# Interface mutations in a nanobody designed against CpcD

Target, CpcD from Cyanobacteriota: MVQSPEGENRSSRFRLPAYQPDRLCHILLGDYSGVVRAINRMEVLGYCDRTAWIDPVATGRNGEYISVMSRRLGKPTS

Starting nanobody, numbered sequentially along the chain: ELQLVESGGGLVQAGGSLTVSCAASGRNFSDYSVGWSRQAPGKERELVAVIFPEAFIFYADTVKGRFTISRDNAKNTLYLQMNSLKPEDTAMYYCAAYGRFGYRTAYWGQGTQVTVSG

The two are predicted to dock like this:
């Protein structure tokens, strides 16, 4: 397909960072209670502290929130 | 703690462009998620764009493809480049730095007015 990209039609609301092999980015997107429950569950399961996440931010779509957390991984051995 | 001061607002014609800036003072600017929200008269404040610490960026549907958020951690500055401006973009634009989960702490600037005339 050689169809021109239509940025506004196919624009992601997300723009990804440059690839960083030593980081793992996590995104929670959904209603407030779902985002909060997921964050709390990850702490209960020992994956990460709740405070590693950004307080959920309303996205402007009705009832939708976003939170992000990134973890540093080991450095690549190149 | 962080203090935020916006600048660069003004009057611009529809279809035009404008860049607003936010200067941060305080420690650890690079550790905060920072972004822009806006509030038009009689409306609730709405998110425009946010950069999370690893430079992951999220835009509101109403501005995607037209606005570009960026940050310069060395200068403790956040930018919003606004292109193809429309009258409905008229609002007070606020810089924000978002706290961690559980604390519900955010720092806000006083805002800079952007007015788009058609």
């Amino acid at each position: 397909m050689v169809q021109s990209p239509e940025g506004e039609n196919r624009s992601s609301r997300f723009r990804l960072p440059a690839y960083q092999p030593d980081r793992l980015c996590h995104i929670l997107l959904g209603d407030y209670s779902g985002v909060v429950r997921a964050i709390n569950r990850m702490e209960v399961l020992g994956y990460c502290d709740r405070t590693a996440w950004i307080d959920p931010v309303a996205t402007g779509r009705n009832g939708e929130y976003i939170s992000v957390m990134s973890r540093r991984l080991g450095k690549p051995t190149s | 703690e962080l203090q935020l001061v916006e600048s660069g607002g003004g009057l611009v014609q529809a279809g035009g462009s404008l860049t607003v800036s936010c200067a941060a003072s305080g420690r650890n600017f690079s550790d905060y998620s920072v972004g822009w929200s806006r509030q038009a008269p009689g409306k609730e404040r709405e998110l425009v764009a946010v950069i999370f610490p690893e430079a992951f960026i999220f835009y509101a549907d109403t501005v995607k493809g037209r606005f570009t958020i960026s940050r310069d951690n060395a200068k403790n500055t956040l930018y919003l480049q606004m292109n193809s401006l429309k009258p409905e973009d008229t609002a007070m634009y606020y810089c924000a730095a978002y706290g961690r989960f559980g604390y519900r702490t955010a720092y806000w600037g006083q805002g800079t007015q952007v007015t788009v005339s058609g």

All structures and changes in binding described here were computed, not measured.

## CDR2 and the tip of CDR3

Round 1 made the binder mutation F56L in CDR2, and predicted binding was stronger. Leucine touched the same residues as phenylalanine had, the nonpolar F14, L16, P17, I27 and V68 of the target. The contacts alone did not explain the gain, although the smaller side chain may have fitted this patch more easily. The variant became the parent, the design on which further mutations were made.

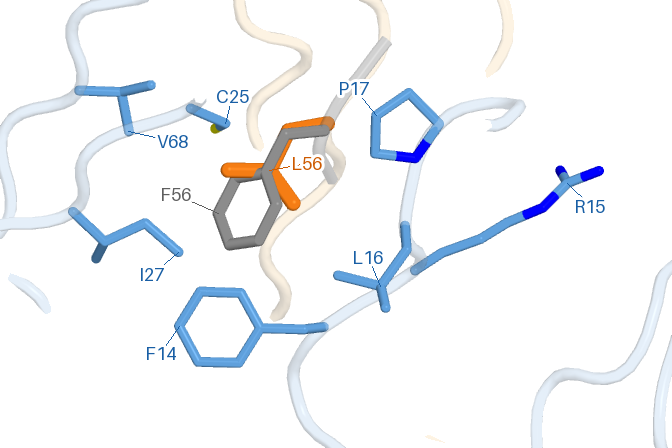
F56L beside target F14, L16, P17, I27 and V68, with the old side chain gray, the new one orange and target residues blue. The close-ups each come from a single predicted structure, whose polar contacts are dashed; the text follows the consensus of the predictions, so the two can differ.

Round 2 tested F58G, also in CDR2, and gave a large predicted loss. The ring of F58 had lain against target R13, F14, T59 and I66, whereas glycine only grazed R13 and F14. Neighbouring binder Y59 also lost a hydrogen bond to target R13. Removing the side chain probably left this surface poorly covered.

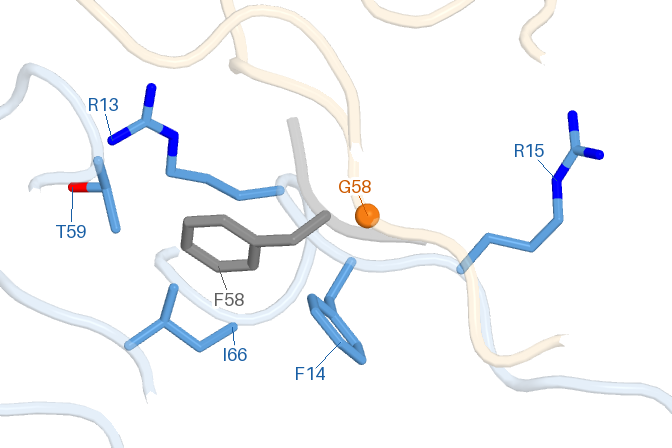
F58G with target R13, F14, T59 and I66.

In round 3, F58L was combined with F101I in CDR3, and the pair ranked lower than the parent. L58 kept most of the ring's partners but fell short of target I66, while I101 lost target V36 and picked up D55. Elsewhere, a salt bridge from binder E54 to target R23 disappeared, and another formed from binder D61 to target R61. The loss could not be assigned to either mutation alone.

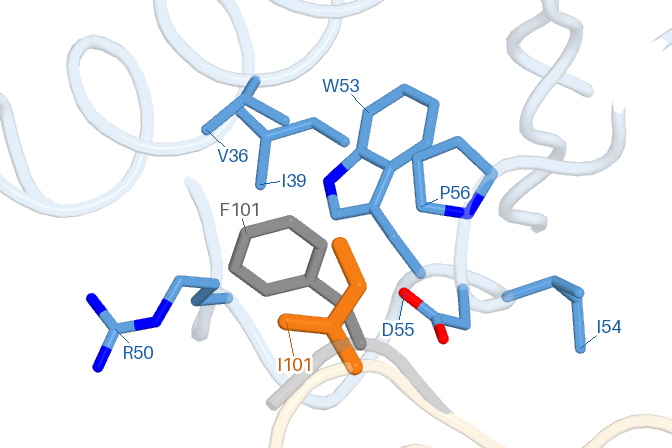
F101I among target V36, I39, R50, W53, D55 and P56.

With F58S in round 4, predicted binding was much weaker. Serine retained target F14 but gave up R13, T59 and I66. Like glycine, it was apparently too small to span the surface that phenylalanine covered.

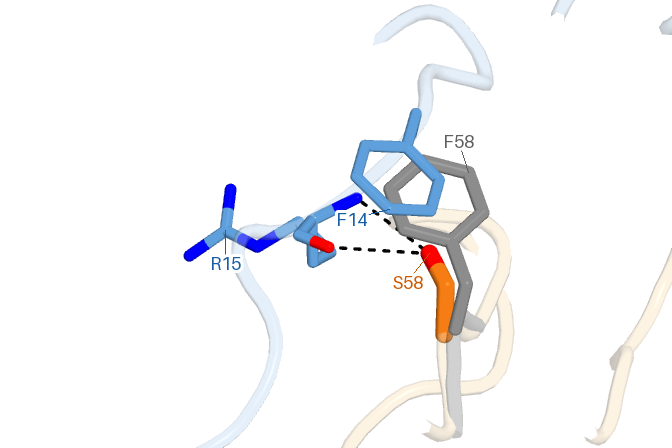
F58S near target F14 and R15, with the old binder laid onto the new pose.

Round 5 introduced F101L, which was expected to reduce affinity. F101 had sat among target V36, I39, R50, W53 and P56, a largely hydrophobic pocket. Leucine kept I39, R50 and the main-chain hydrogen bond to W53 and added D55, but lost the packing against V36, W53 and P56. Hydrophobicity without the reach and flat face of the ring seemed insufficient.

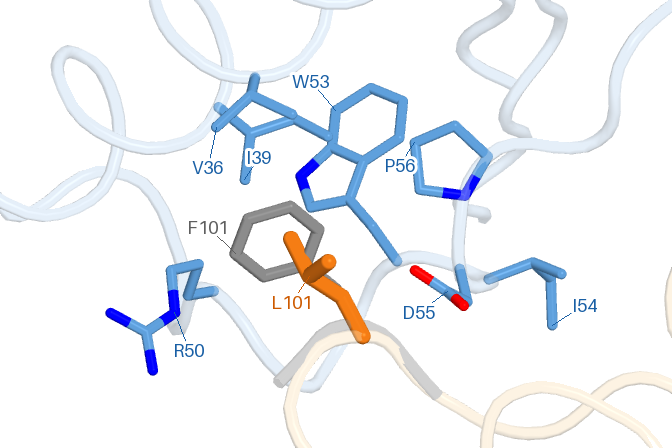
F101L with target V36, I39, R50, W53 and P56.

F101W, in round 6, gave a predicted loss. Tryptophan preserved the main-chain hydrogen bond and met target V36, R50, W53 and P56, but no longer I39. The larger ring system may have been unable to settle into the pocket as phenylalanine did.

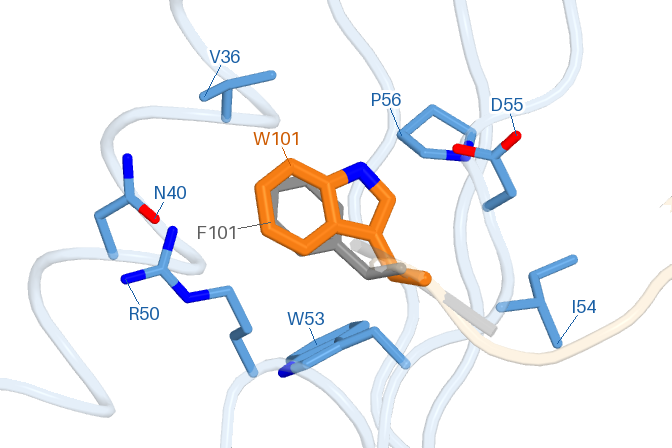
F101W beside target V36, N40, R50, W53 and P56.

Round 7 made F101N, and the variant ranked far lower. The main-chain bond to target W53 survived, but asparagine exchanged all of the pocket packing for a contact with target T51. This suggested that much of the position's value lay in burying a nonpolar side chain. The parent kept F101.

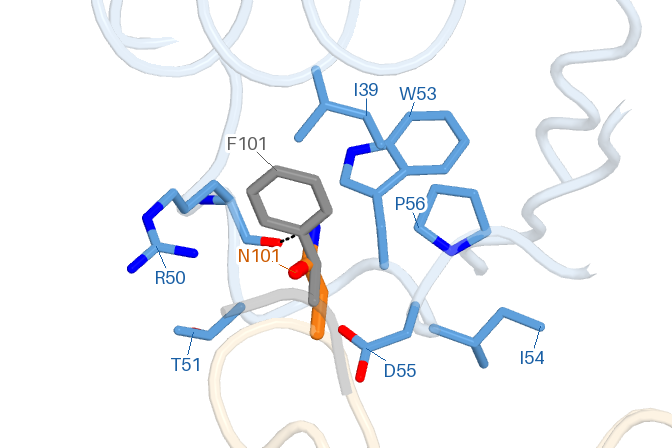
F101N with target I39, R50, T51, W53 and P56.

## Around target P17 and the T51–V57 segment

In round 8, the CDR2 mutation A55G weakened predicted binding. Alanine had made only glancing contact with target R15, L16 and P17. Glycine lost the touch on L16, and the salt bridge between binder E54 and target R23 was absent. Added loop flexibility may have contributed, since the direct contacts changed little.

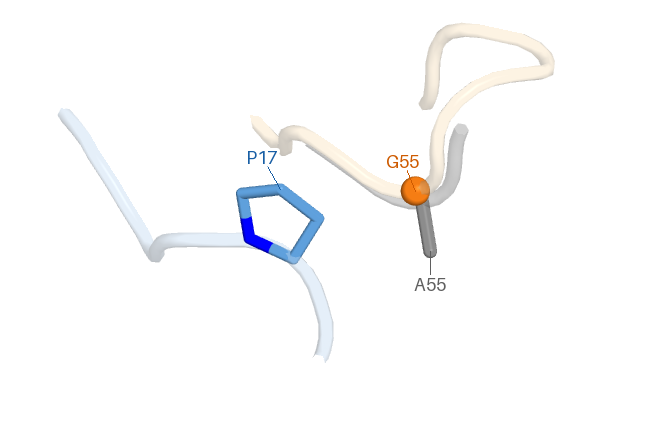
A55G next to target P17.

Round 9 placed S33W in CDR1 and produced a large predicted loss. Serine and tryptophan both contacted target I54, so the added bulk found no new partner. Binder R100 gained a hydrogen bond to the backbone of target T51, and binder K64 left target S11. Crowding was a possible cause, but these contacts did not establish it.

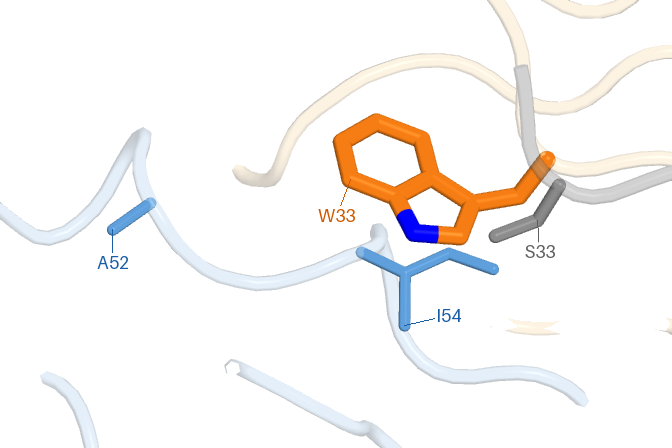
S33W beside target A52 and I54.

The CDR3 mutation Y98A, in round 10, was expected to reduce affinity. Tyrosine had rested against target V57, whereas alanine only brushed I54, D55 and V57. Binder E54 again lost its salt bridge to target R23. Poorer coverage of the valine plausibly outweighed the new contacts that CDR2 made with target P17 and V68.

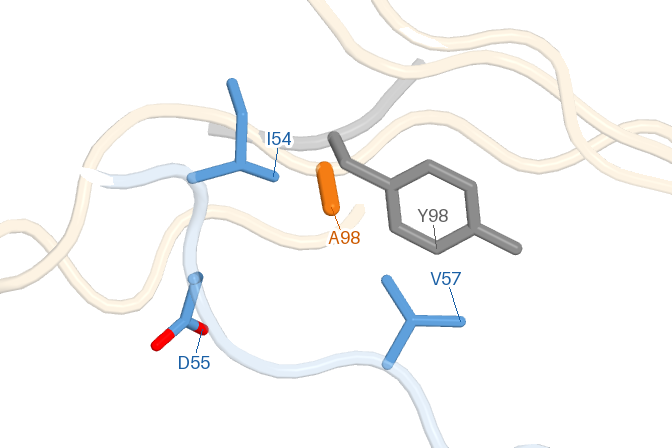
Y98A with target I54, D55 and V57.

Round 11 paired R100N with Y103K in CDR3 and gave a predicted gain. Both positions stayed in contact with target T51, and asparagine added a hydrogen bond to its backbone, a role suited to a short amide side chain. In the framework, binder D61 gained a salt bridge to target R61. These bonds may have helped, but neither mutation was tested alone. Both were carried forward with F56L as the new parent.

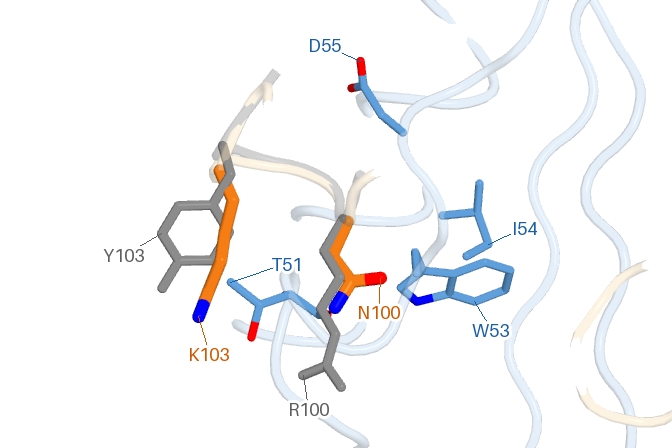
R100N and Y103K near target T51, W53, I54 and D55.

Round 12 combined Y98W and N100S, and predicted binding was much weaker than for the new parent. W98 still met target V57, and S100 kept both the contact and the hydrogen bond with target T51. Farther away, binder E54 lost target S70 and binder K64 lost target R13. The contacts at the mutated positions did not account for so large a loss.

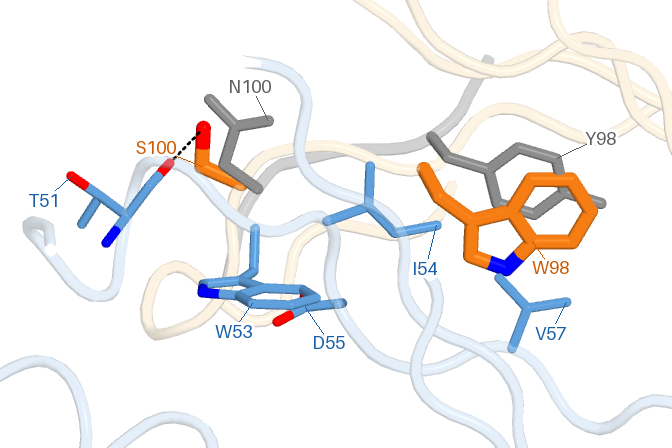
Y98W and N100S with target T51, I54, D55 and V57.

## The hydrophobic contacts and their neighbours

In round 13, L56F restored the starting residue and ranked far lower. In this parent, L56 touched target L16, P17, I27 and V68, and phenylalanine kept these while adding F14. The extra contact did not translate into a gain. The result agreed in direction with round 1, suggesting that leucine's shape suited the patch better.

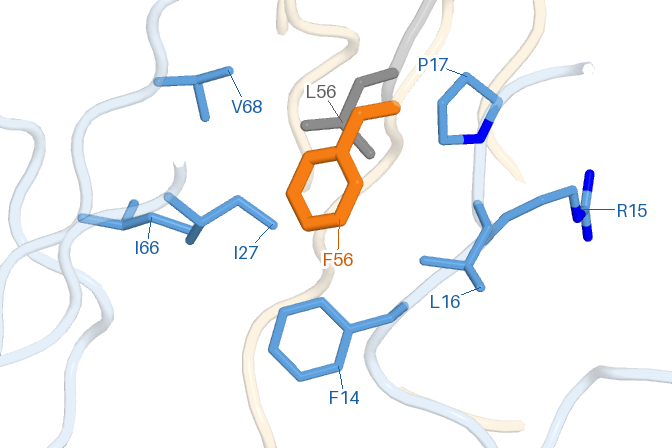
L56F among target F14, L16, P17, I27 and V68.

Round 14 made N100H and F101S together, with a large predicted loss. Histidine hydrogen-bonded to the backbone of target T51 and W53, and its packing moved from T51 to W53 and I54. Serine formed hydrogen bonds with target D55 but lost the whole hydrophobic pocket and the main-chain bond to W53. Vacating the pocket was a likely cause, given round 7, although the two mutations were not separated.

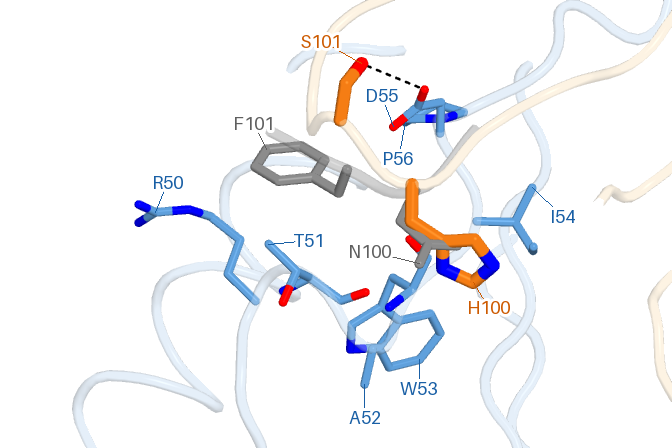
N100H and F101S with target R50, T51, W53, I54 and D55.

L56V, in round 15, was expected to reduce affinity greatly. Valine touched only target F14, in place of leucine's L16, P17, I27 and V68. Being shorter and branched close to the backbone, it probably could not reach across the patch. Leucine thus outranked both a larger and a smaller hydrophobic residue.

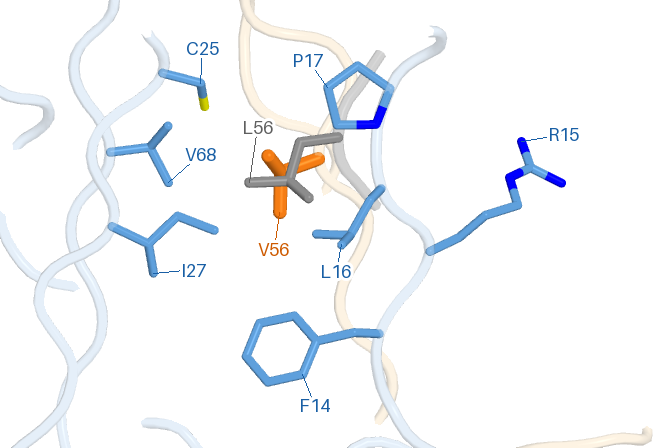
L56V beside target F14, L16, P17, I27 and V68.

Round 16 introduced F58R and Y59V in CDR2, and the variant ranked far below the parent. It could not be placed reliably on the target, so its contacts were unknown. In the parent, F58 covered target R13, F14, T59 and I66, and the Y59 backbone hydrogen-bonded to R13. A positive charge beside target R13 may have been unfavorable, but either mutation could have contributed.

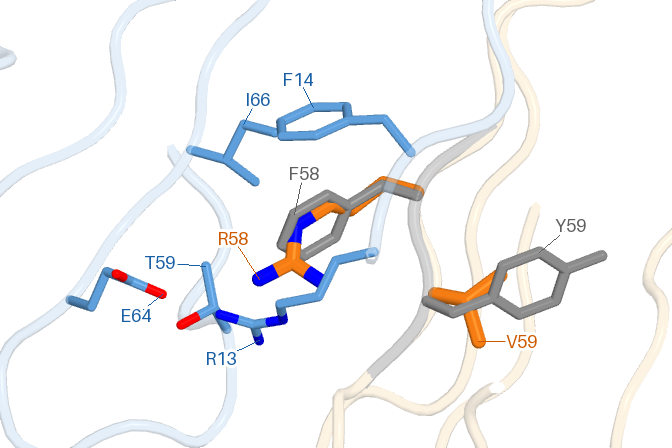
F58R and Y59V laid onto the earlier design's pose, with target R13, F14, T59, E64 and I66.

Round 17 combined S33A and N100S, leaving predicted binding essentially unchanged. Alanine maintained the contact with target I54, and serine reproduced asparagine's interactions with target T51. Binder L56 gained target F14 but lost L16 and V68. The tolerance of N100S here pointed toward Y98W as the source of the loss in round 12, without proving it. The parent was retained.

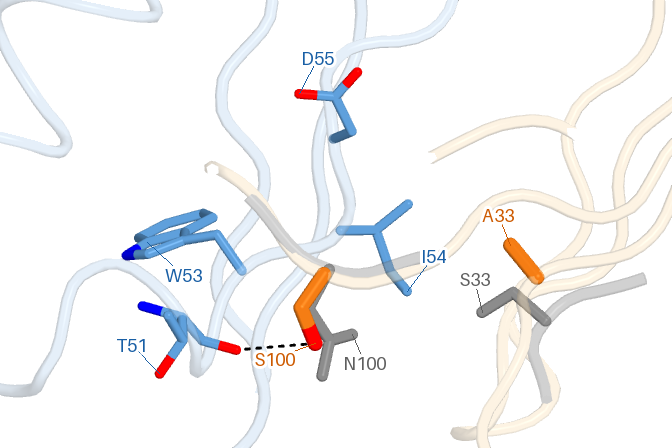
S33A and N100S near target T51, W53, I54 and D55.

In round 18, F58H gave a large predicted loss. The modelled complex was too uncertain to show what became of the contacts with target R13, F14, T59 and I66. Histidine is aromatic but smaller and more polar than phenylalanine, so a ring alone appeared not to satisfy this site.

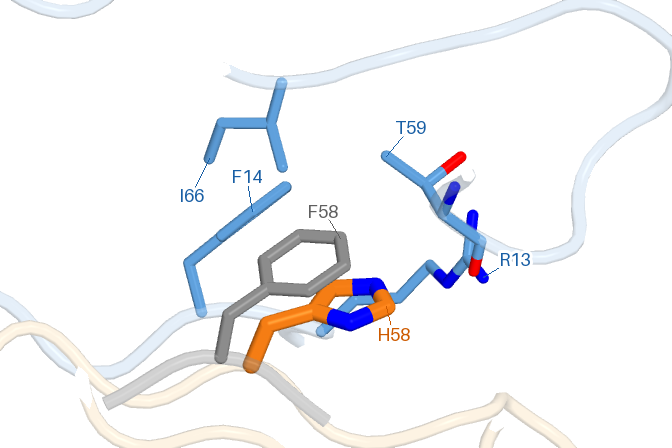
F58H with target R13, F14, T59 and I66.

## The interface as a whole

The best design was the parent established in round 11, which carried F56L, R100N and Y103K. Its predicted binding was much stronger than that of the starting nanobody, and its interface was modelled with confidence.

Final sequence: ELQLVESGGGLVQAGGSLTVSCAASGRNFSDYSVGWSRQAPGKERELVAVIFPEALIFYADTVKGRFTISRDNAKNTLYLQMNSLKPEDTAMYYCAAYGNFGKRTAYWGQGTQVTVSG

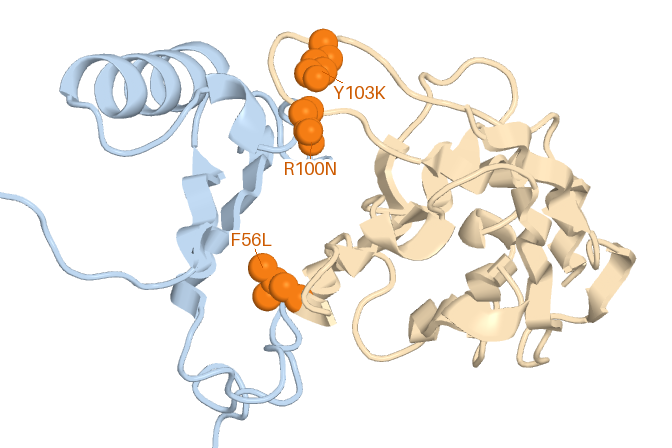
The final complex, with the target pale blue, the binder pale orange and the side chains changed by F56L, R100N and Y103K as orange spheres.

The predictions favored a binder that met CpcD with closely fitted hydrophobic side chains at three positions. These were leucine at 56 against target L16, P17, I27 and V68; phenylalanine at 58 across target R13, F14, T59 and I66; and phenylalanine at 101, the only residue tried there that reached both V36 and I39 of the target pocket. Main-chain hydrogen bonds from binder I57, Y59, G99 and F101 to target R15, R13, D55 and W53, respectively, accompanied this packing.

Around these anchors, the predictions favored a small residue at binder position 33, alanine over glycine at 55, tyrosine at 98, and the polar pair N100 and K103 beside target T51. They disfavored small or polar replacements at 58 and 101, tryptophan at 33, and even hydrophobic substitutes of a different size at 56 and 101.